# An antibody Fv against a Microbacterium DUF488 protein

A glutamate, with a second glutamate right beside it, sits on a helix of today's target, a DUF488 domain-containing protein from Microbacterium. Next to that acidic pair lie another helix and a largely hydrophobic tail. Every structure and outcome here was predicted by computer, and real binding may differ.

The target: MIGIGYEGLSGDQLVASLKAEGIEVLVDVRLTPLSRKPGLSKRALSAALTAAGIRYVHDRRLGNPKENRSAYADAASEDGVAARARYRELISGGEGADAVRELAALAEEHAVAVLCFEADQTHCHREQVIAAVKEVVTSVLV

The starting antibody Fv: VH: QVQLVQSGAEVKKPGSSVKVSCKASGGDFKRLRISWVRQAPGQGLEWMGGIALRLDVTNYAQKFQGRVTITADESSAYMELSSLRSEDTAVYYCATAEGKEYRGTLEYWGQGTLVTVSS VL: DIQMTQSPSTLSASVGDRVTITCRASQNISDYLAWYQQKPGKAPNLLIYKASNLHTGVPSRFSGSGSGTEFTLTISSLQPDDLATYYCQQYYRGSTFGQGTKVEVK

In silico complex, binder last:
Amino acid sequence: MIGIGYEGLSGDQLVASLKAEGIEVLVDVRLTPLSRKPGLSKRALSAALTAAGIRYVHDRRLGNPKENRSAYADAASEDGVAARARYRELISGGEGADAVRELAALAEEHAVAVLCFEADQTHCHREQVIAAVKEVVTSVLV
Amino acid sequence: QVQLVQSGAEVKKPGSSVKVSCKASGGDFKRLRISWVRQAPGQGLEWMGGIALRLDVTNYAQKFQGRVTITADESSAYMELSSLRSEDTAVYYCATAEGKEYRGTLEYWGQGTLVTVSS
Amino acid sequence: DIQMTQSPSTLSASVGDRVTITCRASQNISDYLAWYQQKPGKAPNLLIYKASNLHTGVPSRFSGSGSGTEFTLTISSLQPDDLATYYCQQYYRGSTFGQGTKVEVK
């Protein structure tokens, strides 16, 4: 399972990267999958991936609330640490935890990539999604 | 149907290491979790650790943490146990399950590999 | 690590007897418990998964029950072929086996 950000990529470049990595399913963890870039809105991206034989899934339960995003730019700041803790709590219970468990089951069956905007994974909640999935597999793994 | 074939018996000196191989066939290897289980003569089963192959996630029993390393390639899993002692003399099994419903259980077992540690 | 305490350690019974083996987990493991049968000189065989589901090909005289911390394996009518050692396994977090129950047929 890998993370991918579309910052600095066209829709065609994103799809080409996913194919080169052998990805079978793209899981979009943007709360609102909107983009002004060609091919990167939910509708356009889904169509391009389907044409390439890649399944597209959007999971809002793994989205980062808008008010929680700006602090991700500085991971070391008090605000950056607090924002990451709030997101971790959000996906540790309720629908978020269900989404993580479902993603973990999917990721053992298929080659999965997790999508958000930032090219740098340390500036995006997707690294916390990936960590949570691995933790669930470790906890349920024999 | 998954089949697991292990490497042959080994005789080792105390302080050395052993690496046992487990070749899988007849299934989708990357969808498997491979566990390693040992059994000393006349004793019970002891889970050593396992690997979830697609995610490359390993987990080890506390007793073996720091001495065991589980790895894999395209069709085989490997268990390496270091700093061997006489009490490590046992039959070592690899085991797996196929399909979501059985995941975490030990449905298919290798034939076992006897490792004897003696001076 | 989650501890699994299995009882009894050894059990002697006559053909036709109802046999019950118990396993206790040190913490809640939901229903992530499996039972295995091992005959001398052979690898273990899976009998029961998810506490109560009978694995394909296992005789219907075997059944499993329980959830949380207390689990049982029942053999409704012991047969000579049931001479073996039985193990429980939790697979909720990592894995742990019980100590085993040796069943001897009188």
């Amino acid at each position: 399972m890998i993370g991918i950000g579309y910052e600095g990529l066209s829709g065609d470049q994103l799809v080409a990267s996913l194919k080169a990595e052998g990805i079978e399913v793209l899981v979009d963890v943007r709360l609102t999958p909107l983009s002004r870039k060609p091919g990167l809105s939910k509708r356009a991206l889904s169509a391009a991936l389907t044409a390439a034989g890649i399944r597209y899934v959007h999971d809002r339960r793994l989205g980062n609330p808008k008010e929680n995003r700006s602090a991700y730019a500085d991971a070391a700041s008090e605000d950056g640490v607090a924002a990451r803790a709030r997101y971790r709590e959000l996906i540790s219970g309720g629908e978020g935890a269900d989404a993580v468990r479902e993603l973990a089951a999917l990721a053992e069956e298929h080659a999965v990539a997790v999508l958000c905007f930032e090219a740098d994974q340390t500036h995006c909640h997707r690294e916390q999604v990936i960590a949570a999935v691995k933790e669930v597999v470790t906890s349920v793994l024999v | 149907q998954v089949q697991l074939v292990q490497s042959g018996a080994e005789v080792k000196k105390p302080g050395s290491s052993v690496k046992v191989s487990c070749k899988a066939s007849g299934g989708d290897f990357k969808r498997l979790r491979i566990s390693w289980v040992r059994q000393a003569p006349g004793q019970g089963l002891e889970w050593m650790g396992g690997i979830a192959l697609r995610l490359d996630v390993t987990n080890y029993a506390q007793k073996f943490q720091g001495r065991v390393t589980i790895t894999a390639d395209e069709s085989s899993a490997y268990m390496e146990l270091s700093s061997l002692r006489s009490e490590d003399t046992a039959v070592y099994y690899c085991a797996t399950a196929e399909g979501k419903e059985y995941r975490g259980t030990l449905e298919y077992w290798g034939q076992g590999t006897l490792v004897t540690v003696s001076s | 690590d989650i501890q699994m305490t299995q009882s009894p350690s050894t059990l002697s019974a006559s053909v036709g007897d109802r046999v019950t083996i118990t396993c206790r987990a040190s913490q809640n493991i939901s229903d992530y418990l499996a039972w295995y049968q091992q005959k001398p000189g052979k690898a273990p065989n899976l009998l029961i998964y998810k506490a109560s589901n009978l694995h394909t090909g296992v005789p219907s005289r075997f059944s499993g029950s329980g959830s949380g911390t207390e689990f049982t394996l029942t053999i409704s009518s012991l047969q000579p072929d049931d001479l073996a050692t039985y193990y429980c396994q939790q697979y909720y977090r990592g894995s742990t086996f019980g100590q085993g129950t040796k069943v001897e047929v009188k």

H: marks the binder's heavy chain and L: its light chain, each numbered sequentially, while target residues have no prefix.

At the start, H:R33 formed a salt bridge with our glutamate, E108, and H:R31 and H:R103 did the same with E109. H:R54 lay across both, and H:L55 and H:V57 reached V137. Each trial was built on, and compared with, the best design so far, which we'll call the parent sequence.

## Trial 1. H:I51L/H:V57P

The H:I51L/H:V57P variant was predicted to bind far worse. In CDR-H2, H:V57 had rested against K134, V137 and T138, while H:I51 only grazed L141. The variant could not be placed reliably on the target. Proline restricts the backbone and may have distorted the loop, though the leucine could share the blame.

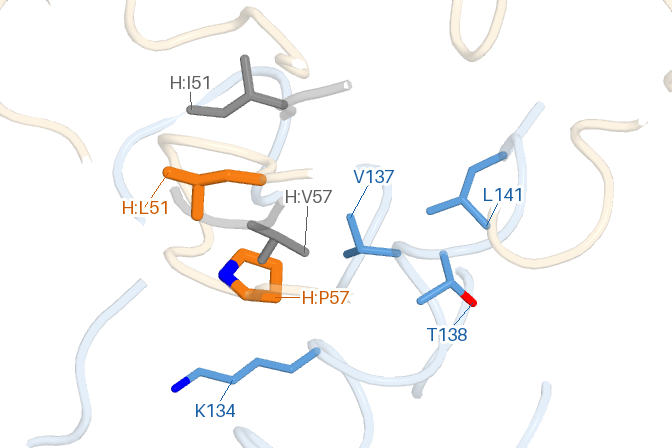
H:V57P and H:I51L near K134, V137, T138 and L141, with old side chains gray, new ones orange and target residues blue. Only one of the repeated predictions is pictured each time, with dashes for its possible hydrogen bonds; the description keeps to bonds found in a majority of the models.

## Trial 2. H:R33P/H:R103N

With H:R33P/H:R103N, predicted binding went down sharply. H:R33 in CDR-H1 had paired with E108 and leaned on L141, and H:R103 in CDR-H3 had paired with E109. No convincing complex emerged, plausibly because two positive charges facing the glutamates vanished together.

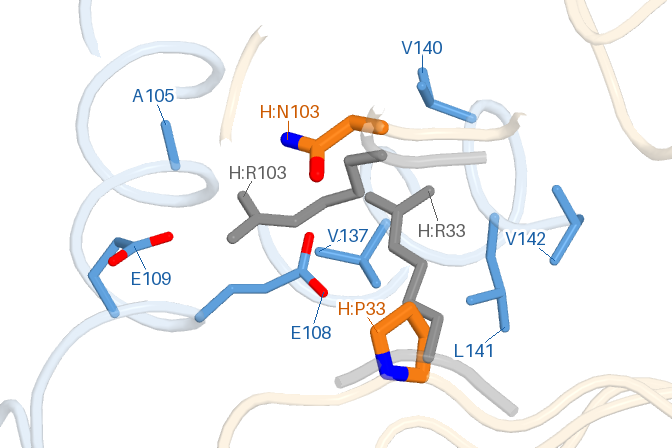
H:R33P and H:R103N laid onto the earlier design's pose, near E108, E109 and L141.

## Trial 3. H:R54D/L:Q89L

Carrying H:R54D/L:Q89L, the binder saw its predicted affinity fall steeply. H:R54 in CDR-H2 had hydrogen-bonded to the E108 backbone and lain along E108, E109 and H110, whereas L:Q89 in CDR-L3 had no stable contact. The variant's position was uncertain, but an aspartate there would probably be repelled by the glutamates.

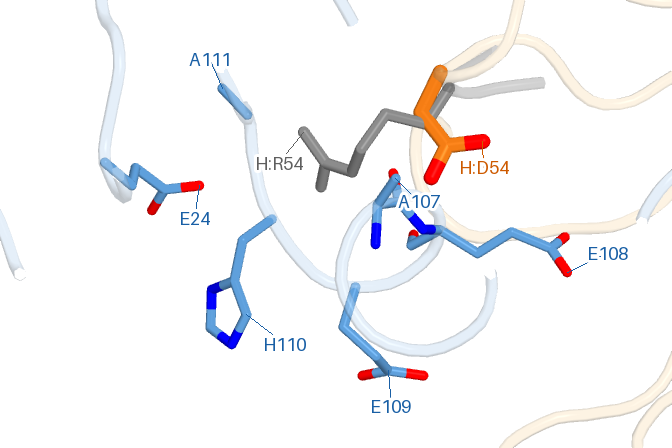
H:R54D laid onto the earlier design's pose, near E108, E109 and H110.

## Trial 4. H:R54K/L:R93M

Bearing H:R54K/L:R93M, the binder was expected to bind much less strongly. Again no dependable arrangement appeared. Lysine kept the charge but lacks arginine's flat, hydrogen-bonding guanidinium group, so charge alone may not suffice. However, L:R93, which had touched S139 from CDR-L3, changed too.

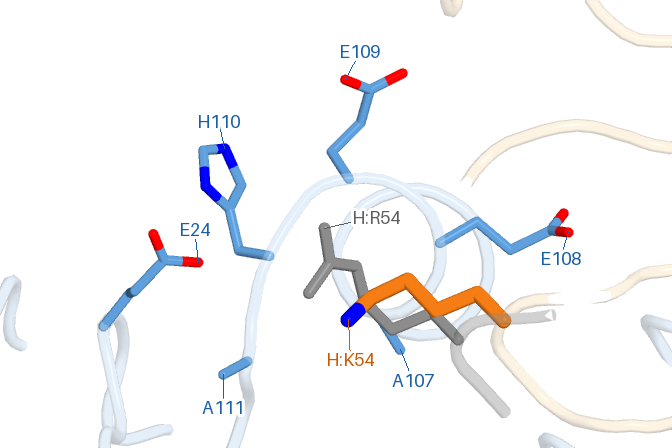
H:R54K beside E108, E109 and H110.

## Trial 5. H:R54W/L:Y92D

Once H:R54W/L:Y92D was made, the modelled interaction was undermined. The tryptophan left E109 and H110 to lie against A107, E108, V133 and V137, its backbone hydrogen-bonding to that of M1. H:R31 switched its salt bridge from E109 to E24, and L:D92, like the tyrosine, hardly reached the target. The new hydrophobic contacts apparently did not repay the loss at E109.

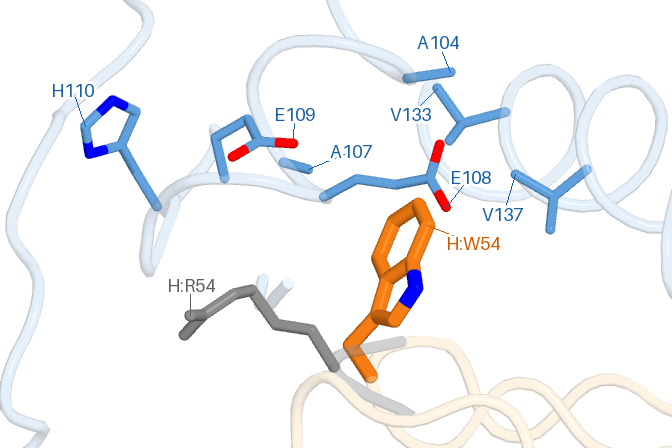
H:R54W among A107, E108, E109, V133 and V137.

## Trial 6. H:G50W/L:R93Q

The H:G50W/L:R93Q variant bound worse in the prediction. H:G50 in CDR-H2 had only skimmed L141. Tryptophan reached V137 and T138, but H:V57 lost T138, suggesting that the ring crowded its neighbour. Meanwhile, glutamine kept only a trace of L:R93's contact with S139.

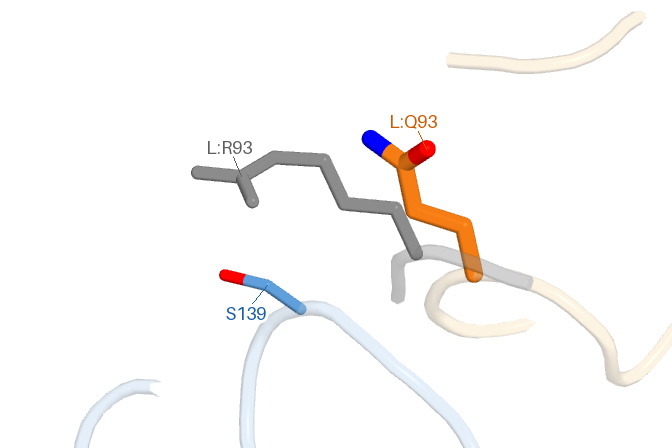
L:R93Q beside S139.

## Trial 7. H:A52N/L:G94F

Computed binding went down with H:A52N/L:G94F. Both small residues had made only faint contacts. Now H:N52 in CDR-H2 hydrogen-bonded to E108 and the L141 backbone, and L:F94 in CDR-L3 met S139, backbone to backbone. But the binder shifted, costing H:R31 its hydrogen bond and packing at E109, and H:R54 its contact with H110. Those losses seem to have outweighed the new bonds.

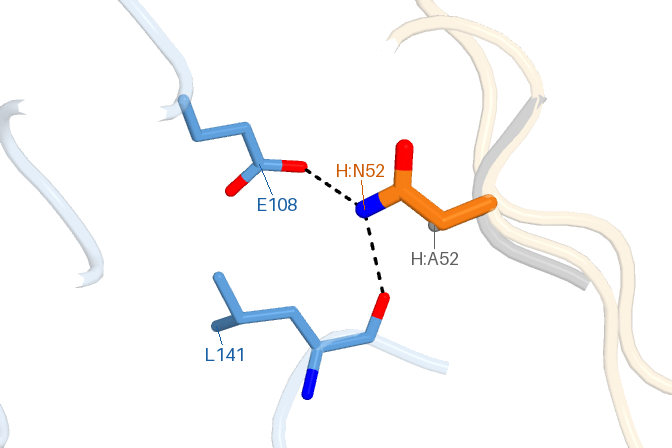
H:A52N near E108 and L141, with the old binder laid onto the new pose.

## Trial 8. H:R33A/L:G94N

When the binder carried H:R33A/L:G94N, its expected affinity fell a long way. No trustworthy complex was found. Alanine can supply neither H:R33's salt bridge to E108 nor its reach toward L141. That seems a likelier cause than replacing L:G94, which had just brushed S139 and L141, though the two weren't separated.

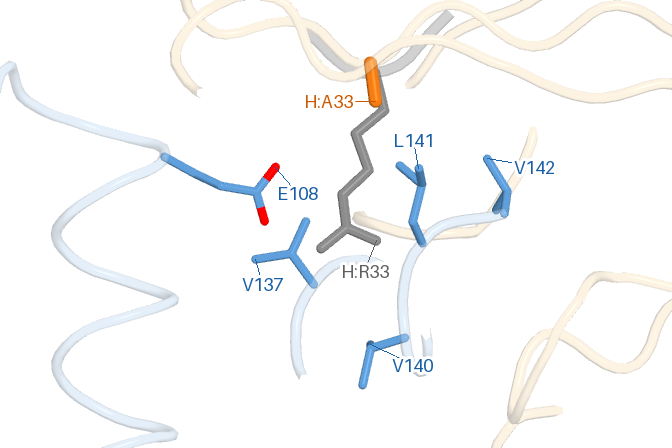
H:R33A laid onto the earlier design's pose, near E108 and L141.

## Trial 9. L:G94P/L:S95A

Bearing L:G94P/L:S95A, the binder was predicted to bind more strongly, and this became the parent sequence. The proline lightly touched T138, S139, L141 and V142. Alanine nestled against V142, where serine had made no lasting contact, and H:S35 gained a hydrogen bond to the V142 backbone. Perhaps a stiffer CDR-L3 held the target's tail better.

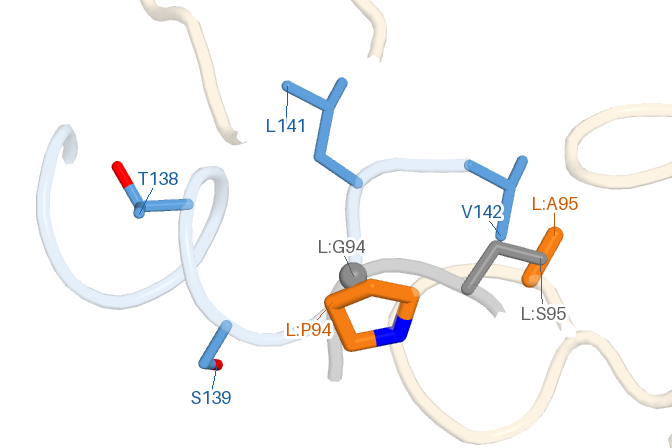
L:G94P and L:S95A beside T138, S139, L141 and V142.

## Trial 10. H:A52D/H:R54N

After H:A52D/H:R54N, the predicted interaction was severely weakened. The binder found no well-defined position. H:A52 had sat close to E108, V137 and L141, likely poor company for an aspartate, and asparagine lacked the length and charge that H:R54 had brought to the glutamates.

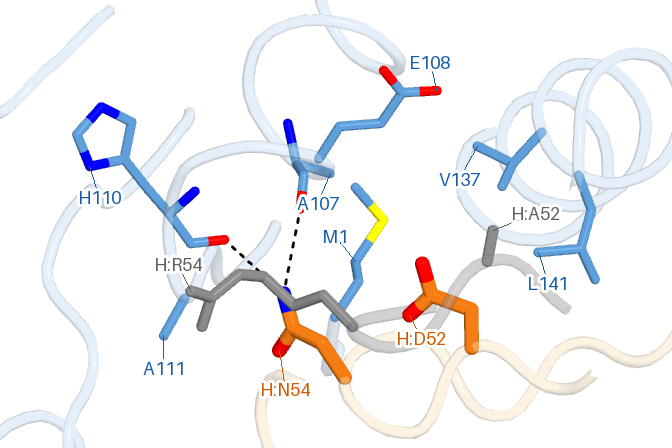
H:R54N and H:A52D near E108, H110, V137 and L141.

## Trial 11. H:G50S/L:Y92F

The H:G50S/L:Y92F variant was computed to bind worse. Serine lost glycine's slight touch on L141, while phenylalanine grazed V140 just as tyrosine had. Elsewhere, H:R33 lost L141 and a hydrogen bond to the V140 backbone, and H:S35 lost its bond to V142. Even a small side chain at H:50 may have disturbed the tail's seating.

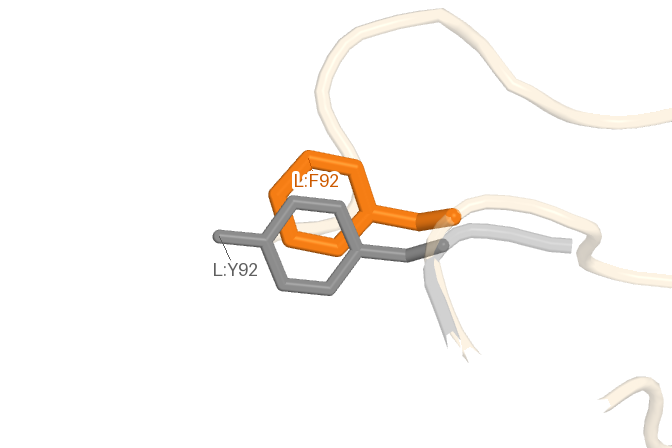
L:Y92F, with no target residue close enough to be drawn.

## Trial 12. H:I51G/H:R54S

With H:I51G/H:R54S, modelled binding dropped greatly. There was no credible complex to inspect. Serine is probably too short to span E108 through H110 as H:R54 had, and although H:I51 scarcely met L141, glycine there may have loosened CDR-H2.

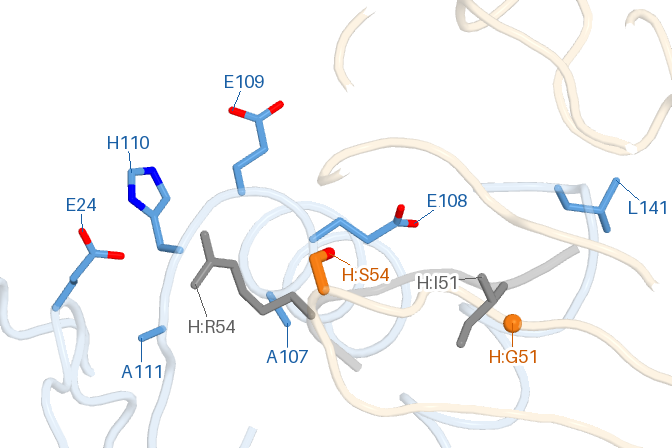
H:R54S and H:I51G near E108, E109, H110 and L141.

## Trial 13. H:G99P/L:R93E

With the binder carrying H:G99P/L:R93E, predicted affinity rose, giving a new parent sequence. Proline in CDR-H3 pressed against E108, where glycine had no regular contact. L:E93, like the arginine, stayed at the fringe near S139 and V142. H:Y102 gained R101 and V140, and H:W47 hydrogen-bonded to the V142 backbone.

There were costs: H:R103 lost its E109 salt bridge, and H:R31 and H:R33 lost hydrogen bonds to the target's backbone. Proline may have steadied the loop, but neither substitution was tested alone.

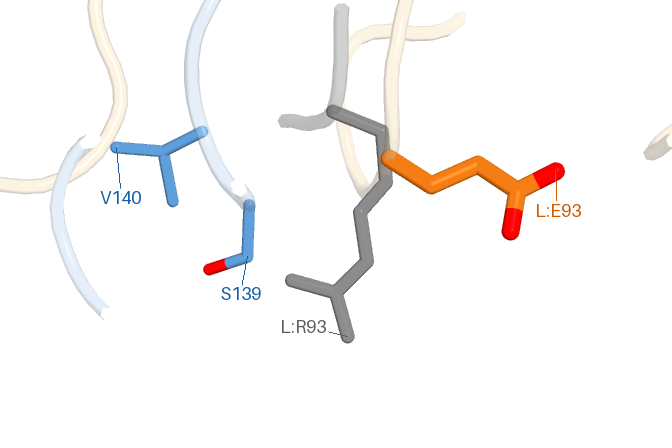
L:R93E beside S139 and V140.

## Trial 14. H:R54Y/H:L55M

Bearing H:R54Y/H:L55M, the binder was expected to bind far less strongly. Tyrosine behaved much like the earlier tryptophan, meeting A107, E108 and the M1 backbone while abandoning E109 and H110. Methionine kept M1 and V137 but traded leucine's A107 and E108 for V133 and K134. H:Y102 also lost R101 and V140. CDR-H2 appears to have slid away from the acidic pair.

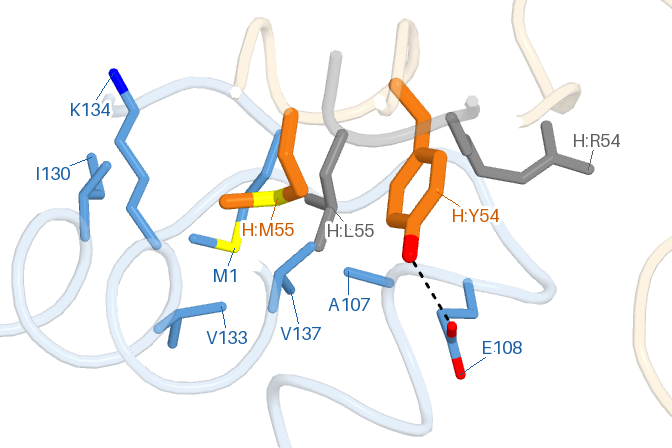
H:L55M and H:R54Y among M1, A107, E108, V133, K134 and V137.

## Trial 15. H:R54S/L:Y91N

Once H:R54S/L:Y91N was made, the computed interaction was badly undermined. Serine still touched E108 but lost arginine's hydrogen bonds to the E108 and E109 backbones. In CDR-L3, asparagine only skimmed V142, which tyrosine had rested against, and H:N59 lost its bond to the T138 backbone. Shorter side chains seem to have loosened both ends of the interface.

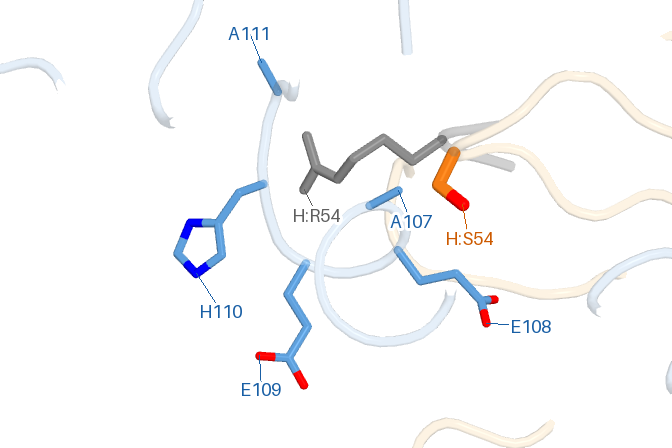
H:R54S near E108, E109 and H110.

## Trial 16. H:L53V/L:A95S

The H:L53V/L:A95S variant was predicted to bind better, and it was kept. Neither residue at H:53 in CDR-H2 made steady contact, so any effect there was presumably indirect. The restored L:S95 replaced alanine's packing with hydrogen bonds to the V142 backbone, while H:S35 and H:W47 lost theirs. H:W47 and H:A52 settled against L141, and H:R31 regained the E109 backbone. Serine may have suited this position better with L:P94 beside it.

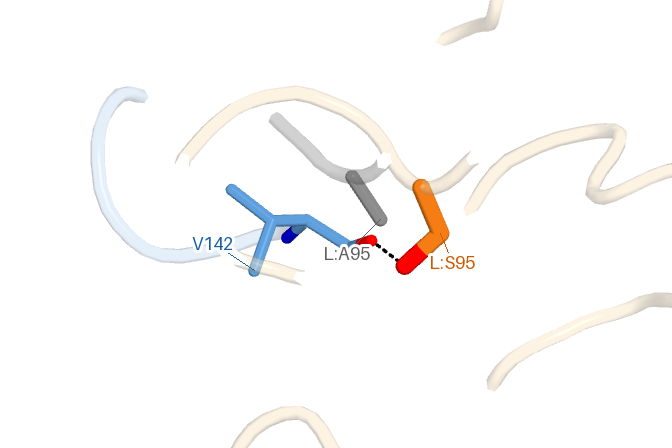
L:A95S beside V142.

## What this target wants

That last variant was the best overall, with a confidently modelled interface and far better predicted binding than the start. Its net changes were H:L53V/H:G99P/L:R93E/L:G94P.

The final design: VH: QVQLVQSGAEVKKPGSSVKVSCKASGGDFKRLRISWVRQAPGQGLEWMGGIAVRLDVTNYAQKFQGRVTITADESSAYMELSSLRSEDTAVYYCATAEPKEYRGTLEYWGQGTLVTVSS VL: DIQMTQSPSTLSASVGDRVTITCRASQNISDYLAWYQQKPGKAPNLLIYKASNLHTGVPSRFSGSGSGTEFTLTISSLQPDDLATYYCQQYYEPSTFGQGTKVEVK

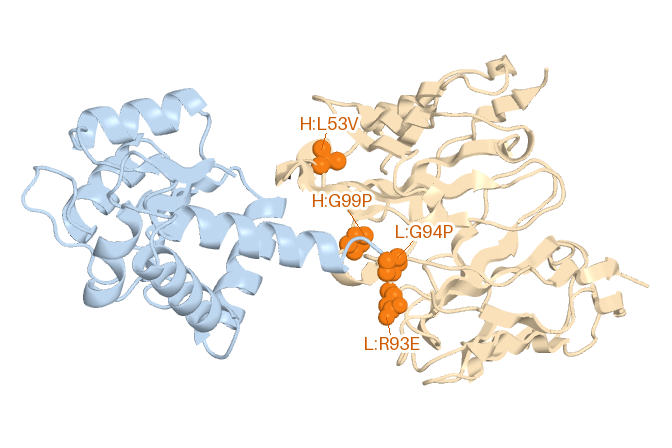
The whole final complex, with the target pale blue, the binder pale orange and side chains that differ from the start as orange spheres.

First, the predictions favor arginines around the acidic pair: H:R33 pairing with E108, H:R31 and H:R103 with E109, and H:R54 hydrogen-bonding to the backbone of both. Every variant that replaced H:R54 or H:R33 was predicted to bind worse, although each carried a second substitution.

Second, they favor hydrophobic side chains at H:L55 and H:V57 against V137, and at H:W47 and H:A52 against L141, with polar H:N59 and L:S95 bonding to the backbone of T138, L141 and V142. Prolines at H:99 and L:94 accompanied gains, possibly by stiffening their loops.

Finally, they argue against acidic residues facing the glutamates, larger side chains at H:50 or H:52, proline at H:33 or H:57, and new contacts that pull CDR-H2 away from E109 and H110.